# Recognition of a helical surface on an ArsR family regulator

The surface covered by the binder was largely helical, a stretch of leucines and aromatic side chains bordered by charged residues. It belonged to an ArsR family transcriptional regulator from Litoreibacter, and a 66-residue minibinder lay against it with two helices.

Target sequence: MKTFDDSTLTLVQAASAYAALGSEQRLSLLRTLTRAGDKGMNIGALGEATGLSGANLTHHLKILAHAGLIKQTRQGRSTICAMADYATFKRLNDFLLAECCADLEGHEHG

Starting binder: SPEKEEFLDKKRKHGQLAKMLKAMIAAYAADGSPEAAKAYEDTRGALIAADFLFEFLRLSYIRENQ

Computed backbone of the complex, before any changes:
């Protein structure tokens, strides 16, 4: 059985997250949840705010949750959606900048 | 402040990345081959992700440093 190391797992998470971010509809959901803060929003309110509904809305929320970009919590009959922790987005941004900007840091001379 | 310097560094790096991705998008669009069409879509997706991540960090920085 192959064991995933931290580098491999991080790469898989990053690829999944970048794919999830590549949709204008999912970005609209994320921007709305950012404004809602730690309290989050139920799915109905989120749909009203974004204009998404039904199976399409649920589909996009599943993609975001699977990618680790949002958290979903049952609260009675409602599902509350909220942004993942700030650290998640910081790690994704740092990973992206390190991949694309390594040469720009130019600190091998000494 | 160290927090302001870190943010300005991320802003500069994001600008450089976005410029590079836009140049790649333009090059792939001009190519027109099936291989370039896939690269176009992937690079466009990367630009969208980069812009969102930086915007999220920018908004978080503003909230913390009103």
């Amino acid at each position: 059985m192959k064991t995933f190391d931290d580098s491999t797992l991080t790469l898989v998470q990053a690829a999944s997250a970048y794919a999830a971010l590549g949709s204008e509809q999912r970005l609209s959901l994320l921007r709305t949840l950012t404004r809602a803060g730690d309290k989050g929003m139920n799915i109905g309110a989120l749909g009203e705010a974004t204009g998404l509904s039904g199976a399409n809305l649920t589909h996009h929320l599943k993609i975001l949750a699977h990618a680790g970009l949002i958290k979903q919590t049952r609260q009675g009959r409602s599902t509350i959606c909220a942004m993942a922790d700030y650290a998640t987005f910081k790690r994704l941004n740092d990973f992206l900048l390190a991949e694309c900007c390594a040469d720009l840091e130019g600190h091998e001379h000494g | 402040s160290p927090e302001k310097e870190e943010f300005l560094d991320k802003k500069r790096k994001h600008g450089q990345l976005a410029k590079m991705l836009k140049a790649m998008i333009a090059a792939y669009a001009a190519d027109g081959s099936p291989e370039a069409a896939k690269a176009y879509e992937d690079t466009r997706g990367a630009l969208i992700a980069a812009d969102f991540l930086f915007e999220f960090l920018r908004l978080s920085y503003i909230r913390e440093n009103q």

All structures, and all verdicts on whether an edit helped, harmed or preserved binding, were computed rather than measured. Each variant was built on the running best, and an edit was carried forward only where stated.

## The target's Arg31, Phe89 and Cys100 neighbourhoods

E55K reversed the charge of Glu55, which reached from the binder's second helix to form a salt bridge with target Arg31. The variant was predicted to leave the binder less able to bind the target. No reliable complex emerged, plausibly because an attraction had become a repulsion.

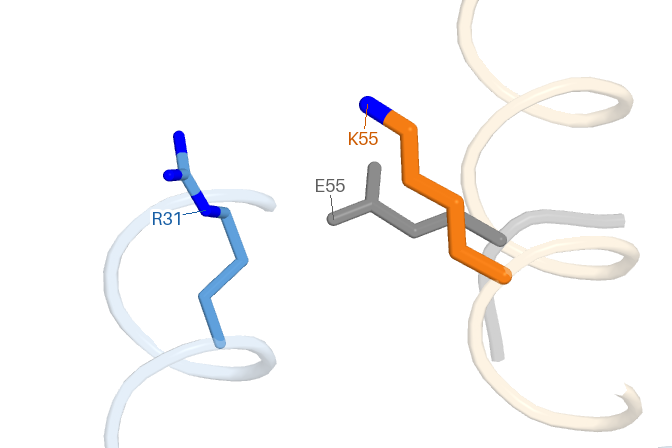
E55K beside target Arg31, with the old side chain gray, the new one orange and the target's residues blue. These views use one predicted model apiece and draw its polar contacts as dashes; the text counts only contacts that most of the models share.

F56L, on the same helix, replaced a ring that rested against target Thr34, Met83, Tyr86 and Phe89. In predicted binding, the variant was impaired. Its placement was uncertain, and leucine's forked tip may have fitted this site poorly.

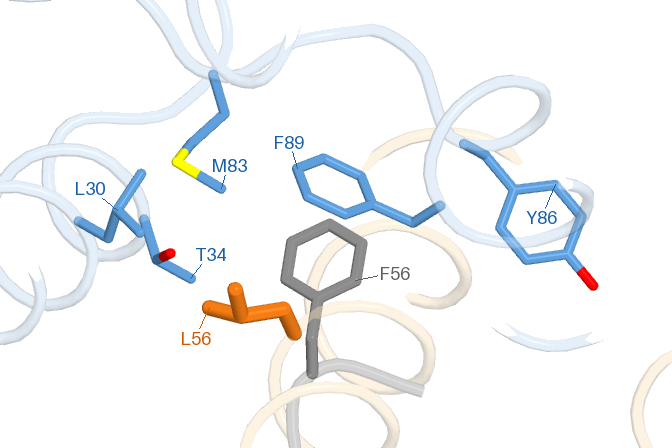
F56L with target Thr34, Met83, Tyr86 and Phe89.

L17Y enlarged a leucine of the binder's first helix that touched target Leu96 and Cys100. The variant's computed affinity stayed about level with the running best. Tyrosine met the same residues, suggesting room for a ring but little benefit from one.

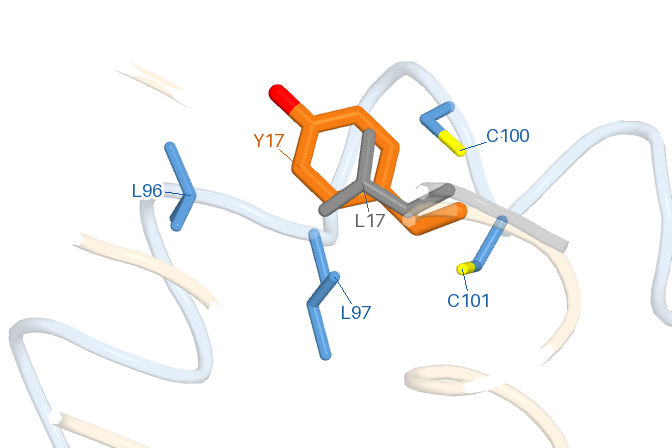
L17Y with target Leu96 and Cys100.

F52G removed a second-helix side chain nestled among target Leu21, Leu27, Leu30 and Phe89. Relative to the running best, the edit was predicted to be detrimental to binding. The binder could not be placed with confidence; glycine probably left a nonpolar hollow empty and may have loosened the helix.

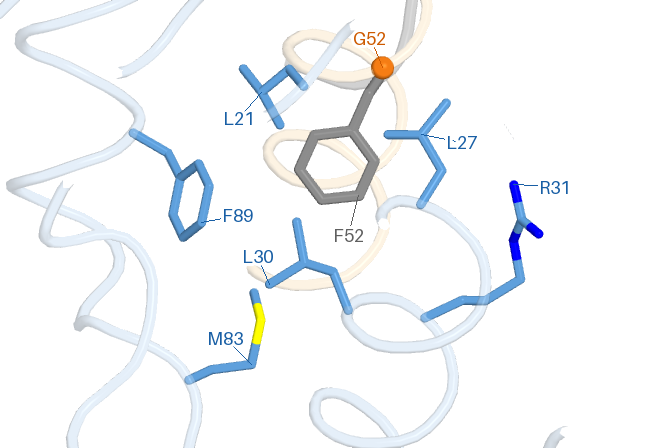
F52G with target Leu21, Leu27, Leu30 and Phe89.

F52H put a smaller, more polar ring among the same target residues. As a result, modelled affinity decreased. No dependable arrangement was found, perhaps because these oily neighbours offered histidine's nitrogens no hydrogen-bond partners.

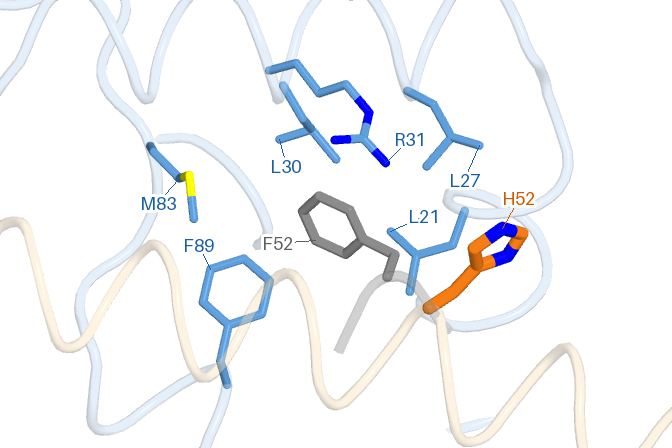
F52H with target Leu21, Leu27, Leu30 and Phe89.

E55I exchanged the acidic partner of target Arg31 for a hydrocarbon side chain. Carrying it, the design was expected to be a weaker binder than the running best. Its bound geometry was unresolved. Since a neutral replacement also fell short, losing the salt bridge seemed costly even without repulsion.

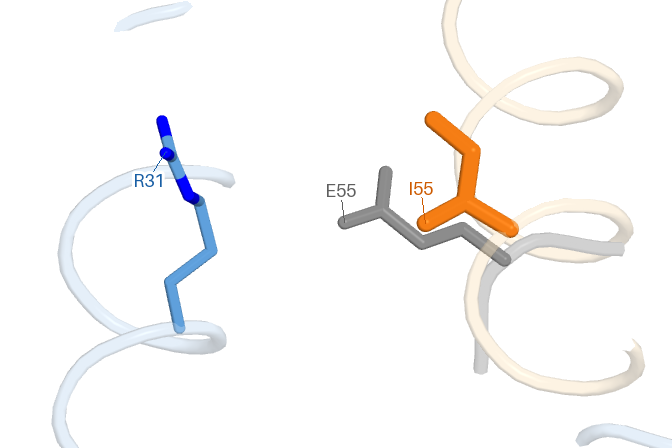
E55I with target Arg31.

L17R introduced a charge where leucine had met target Leu96 and Cys100. The variant was predicted to leave the binder less capable of holding the target. It gave no trustworthy complex, possibly reflecting the cost of drawing arginine out of water onto a nonpolar patch.

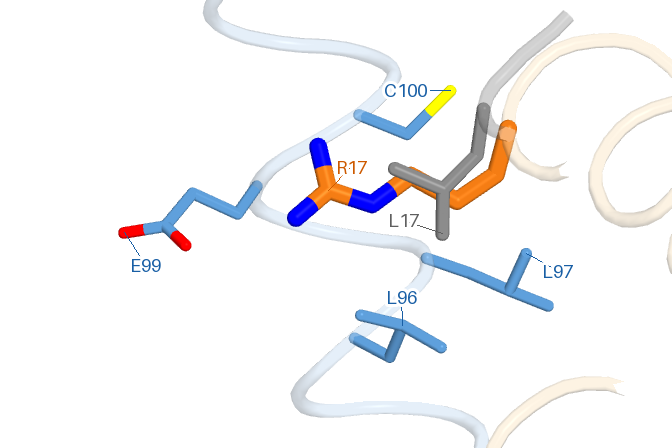
L17R with target Leu96, Leu97, Glu99 and Cys100.

F56I substituted isoleucine for the ring lying against target Thr34, Met83, Tyr86 and Phe89. In computed binding the variant was improved, and it became the running best. Isoleucine touched only Thr34 and Phe89, so the contacts did not explain the gain. Given the result with its isomer leucine, shape probably mattered more than size.

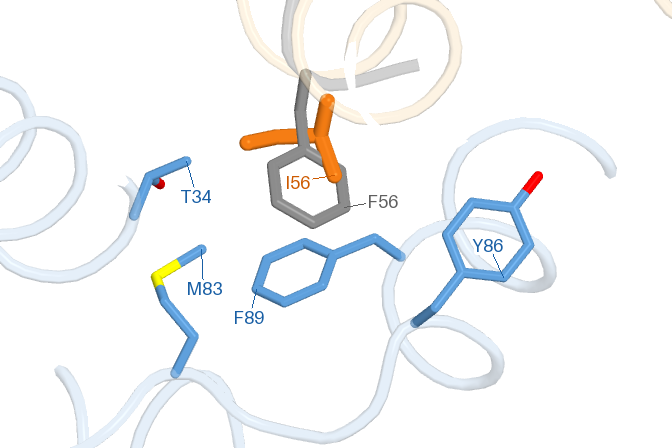
F56I with target Thr34, Met83, Tyr86 and Phe89.

L17A shortened the leucine facing target Leu96 and Cys100 to a methyl group. The variant's predicted affinity sank below the running best. No convincing binding mode remained, and alanine was presumably too short to cover the patch.

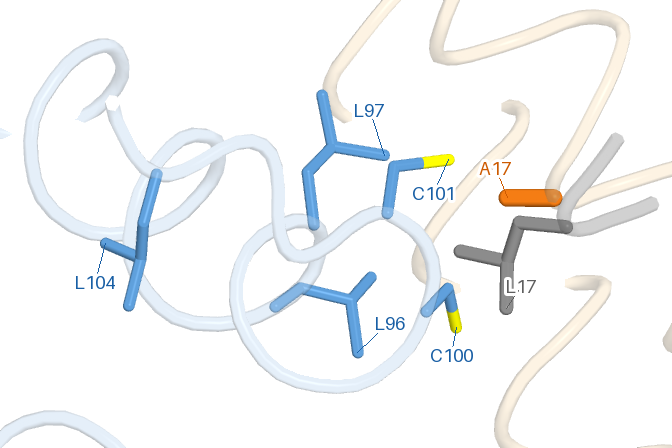
L17A with target Leu96, Leu97, Cys100 and Cys101.

## The target helix from Tyr86 to Asn93

L57I moved the branch point of a second-helix side chain that, in the running best, touched target Tyr86 and Asn93. The edit was predicted to be highly beneficial for binding and was carried forward with F56I. Isoleucine kept both neighbours and reached target Lys90. Elsewhere, binder Lys13 gained a salt bridge to target Glu105, while binder Met20 lost contact with target Leu104. Branching nearer the backbone may have seated the helices together more snugly.

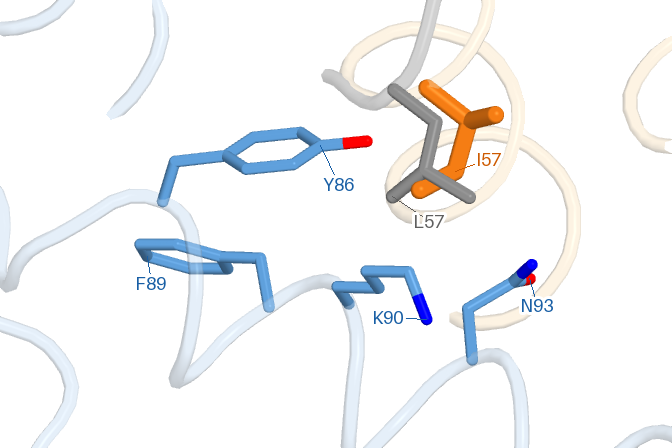
L57I with target Tyr86, Lys90 and Asn93.

I57V trimmed a carbon from the isoleucine now touching target Tyr86, Lys90 and Asn93. With this edit, modelled affinity roughly held, and isoleucine stayed. Valine retained only Asn93; binder Ile48 gained contact with target Leu27, and the bridge from binder Lys13 disappeared. The branching shared by valine and isoleucine therefore seemed more important than reaching Lys90 or keeping that bridge.

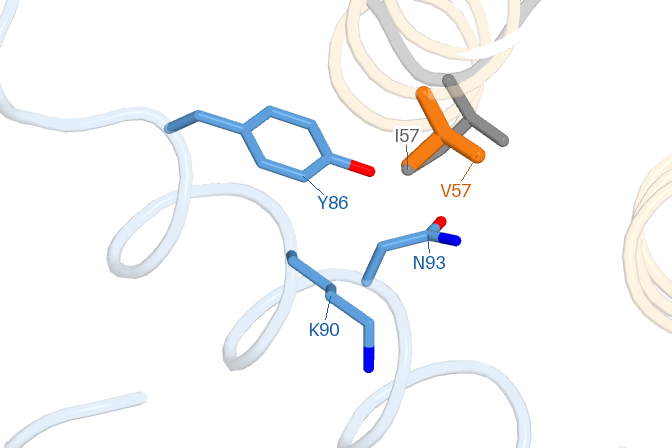
I57V with target Tyr86, Lys90 and Asn93.

## The binder's first helix

Q16F replaced a glutamine that only grazed target Cys101 and Leu104. Carrying it, the binder was expected to bind much like the running best. The ring settled against Leu104, a contact perhaps too peripheral to add much.

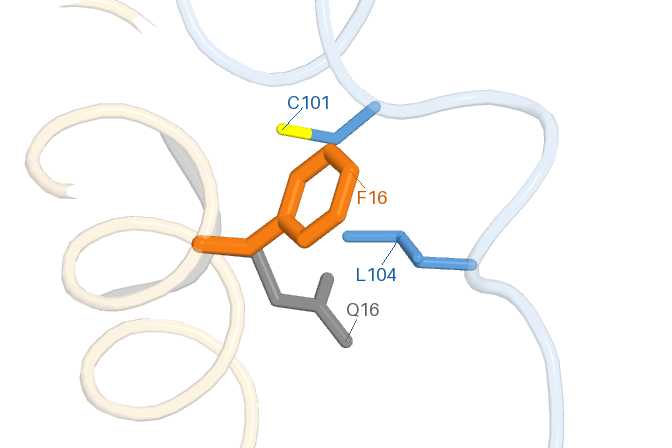
Q16F with target Cys101 and Leu104.

L17I reshaped the side chain resting on target Leu96 and Cys100. The variant was predicted to leave the binder about as able to bind as before. Its contacts shifted to target Leu97, Cys100 and Cys101, suggesting that this patch accepted sizeable, uncharged side chains of several shapes.

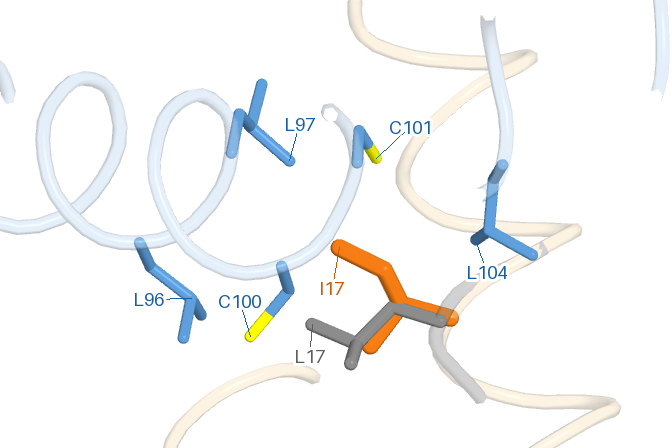
L17I with target Leu96, Leu97, Cys100 and Cys101.

H14W enlarged a histidine that made glancing contact with target Leu97. In modelled binding, the variant was impaired. Tryptophan still only brushed Leu97, while binder Lys13 lost its bridge to target Glu105 and binder Ile48 parted from target Gly22. The bulky ring may have shifted the binder without contributing useful packing.

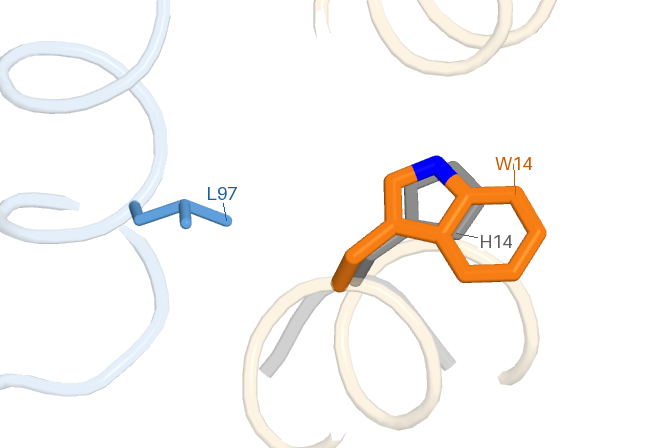
H14W with target Leu97.

## The target surface between Tyr18 and Phe89

A46L lengthened an alanine of the binder's second helix that had no lasting contact with the target. The variant's predicted affinity rose above the running best, and the edit was kept. Leucine reached target Tyr18, probably burying more of its ring. This apparently outweighed the loss of the bridge between binder Lys13 and target Glu105.

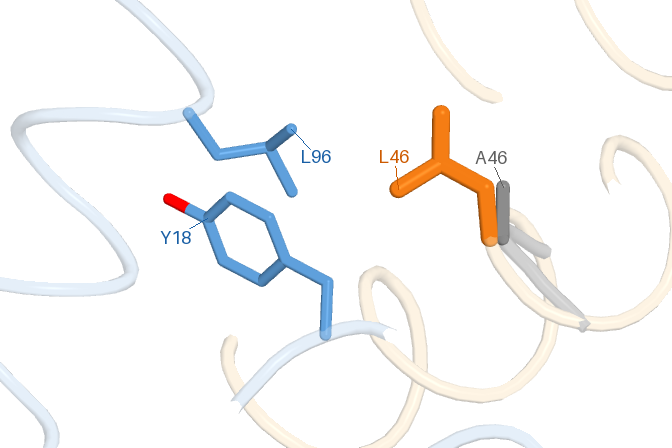
A46L with target Tyr18 and Leu96.

I56M put a flexible, unbranched chain in place of the isoleucine, which by then touched target Tyr86 and Phe89. Relative to the running best, the edit was computed to be about neutral for binding. Methionine lay against target Met83 and Phe89, seemingly trading one nonpolar contact for a comparable one.

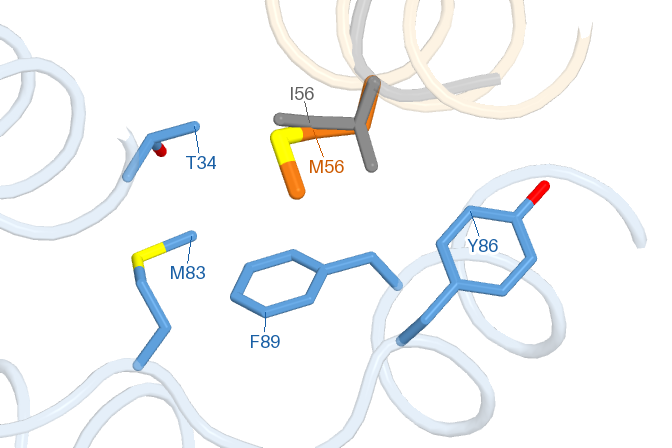
I56M with target Met83, Tyr86 and Phe89.

F52M replaced the ring then surrounded by target Leu21, Leu27, Leu30, Arg31 and Phe89. As a result, predicted affinity decreased. Methionine kept Leu27, Leu30 and Arg31 but lost Leu21 and Phe89, suggesting that spanning this hollow took breadth as well as nonpolar character.

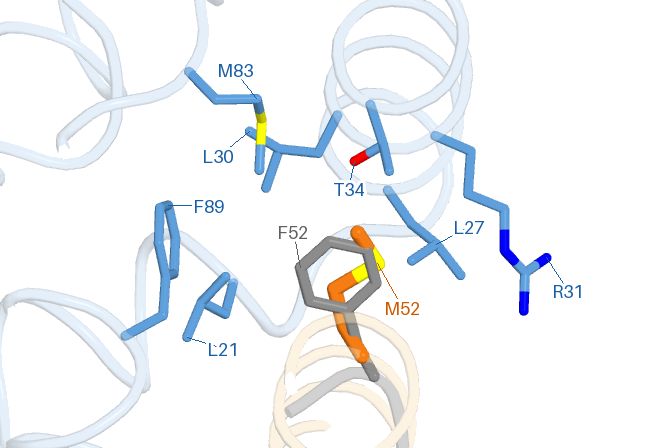
F52M with target Leu21, Leu27, Leu30, Arg31 and Phe89.

L53W placed an indole where the neighbouring leucine met target Tyr18, Leu21, Phe89, Leu92 and Asn93. Carrying it, the design was expected to be a far weaker binder than the running best. No credible complex was obtained, most likely because so enclosed a site could not accommodate tryptophan.

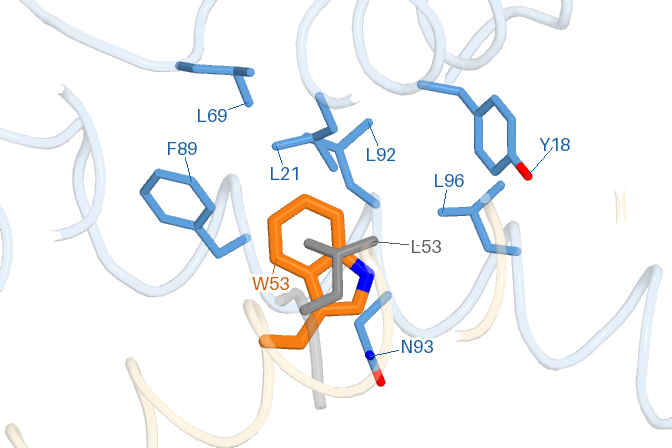
L53W with target Tyr18, Leu21, Phe89, Leu92 and Asn93.

## The interface as a whole

The best design overall combined A46L, F56I and L57I, and was predicted to bind far better than the starting binder.

Final binder: SPEKEEFLDKKRKHGQLAKMLKAMIAAYAADGSPEAAKAYEDTRGLLIAADFLFEIIRLSYIRENQ

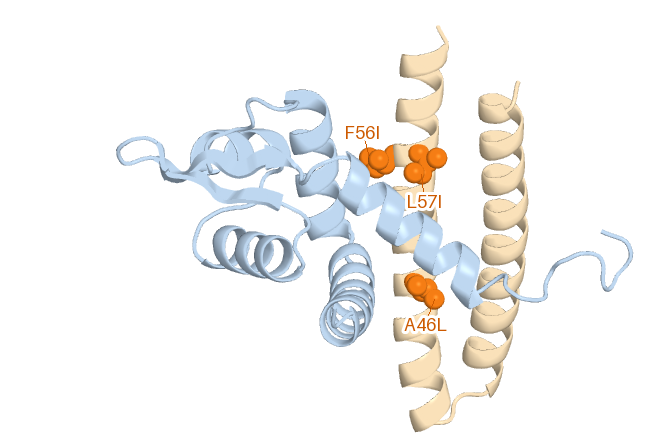
The final complex, with the target pale blue, the binder pale orange and the side chains that differ from the start as orange spheres.

The predictions favored a closely fitted nonpolar face on the binder's second helix. At its centre, Phe52 spanned the hollow between target Leu21, Leu27, Leu30 and Phe89, with binder Leu53 alongside and Leu46 extending the face to target Tyr18. Binder position 56 did best with isoleucine or methionine, and position 57 with isoleucine or valine. At the border, the predictions favored an acidic Glu55 opposite target Arg31, and on the first helix, leucine, isoleucine or tyrosine at position 17.

They argued against smaller or more polar replacements for binder Phe52, leucine at 56, loss of the negative charge at 55, a very short or positively charged residue at 17, and tryptophan at 14 or 53. Added bulk helped only where it reached a useful surface, and even side chains of equal size, such as leucine and isoleucine, could differ greatly in predicted binding.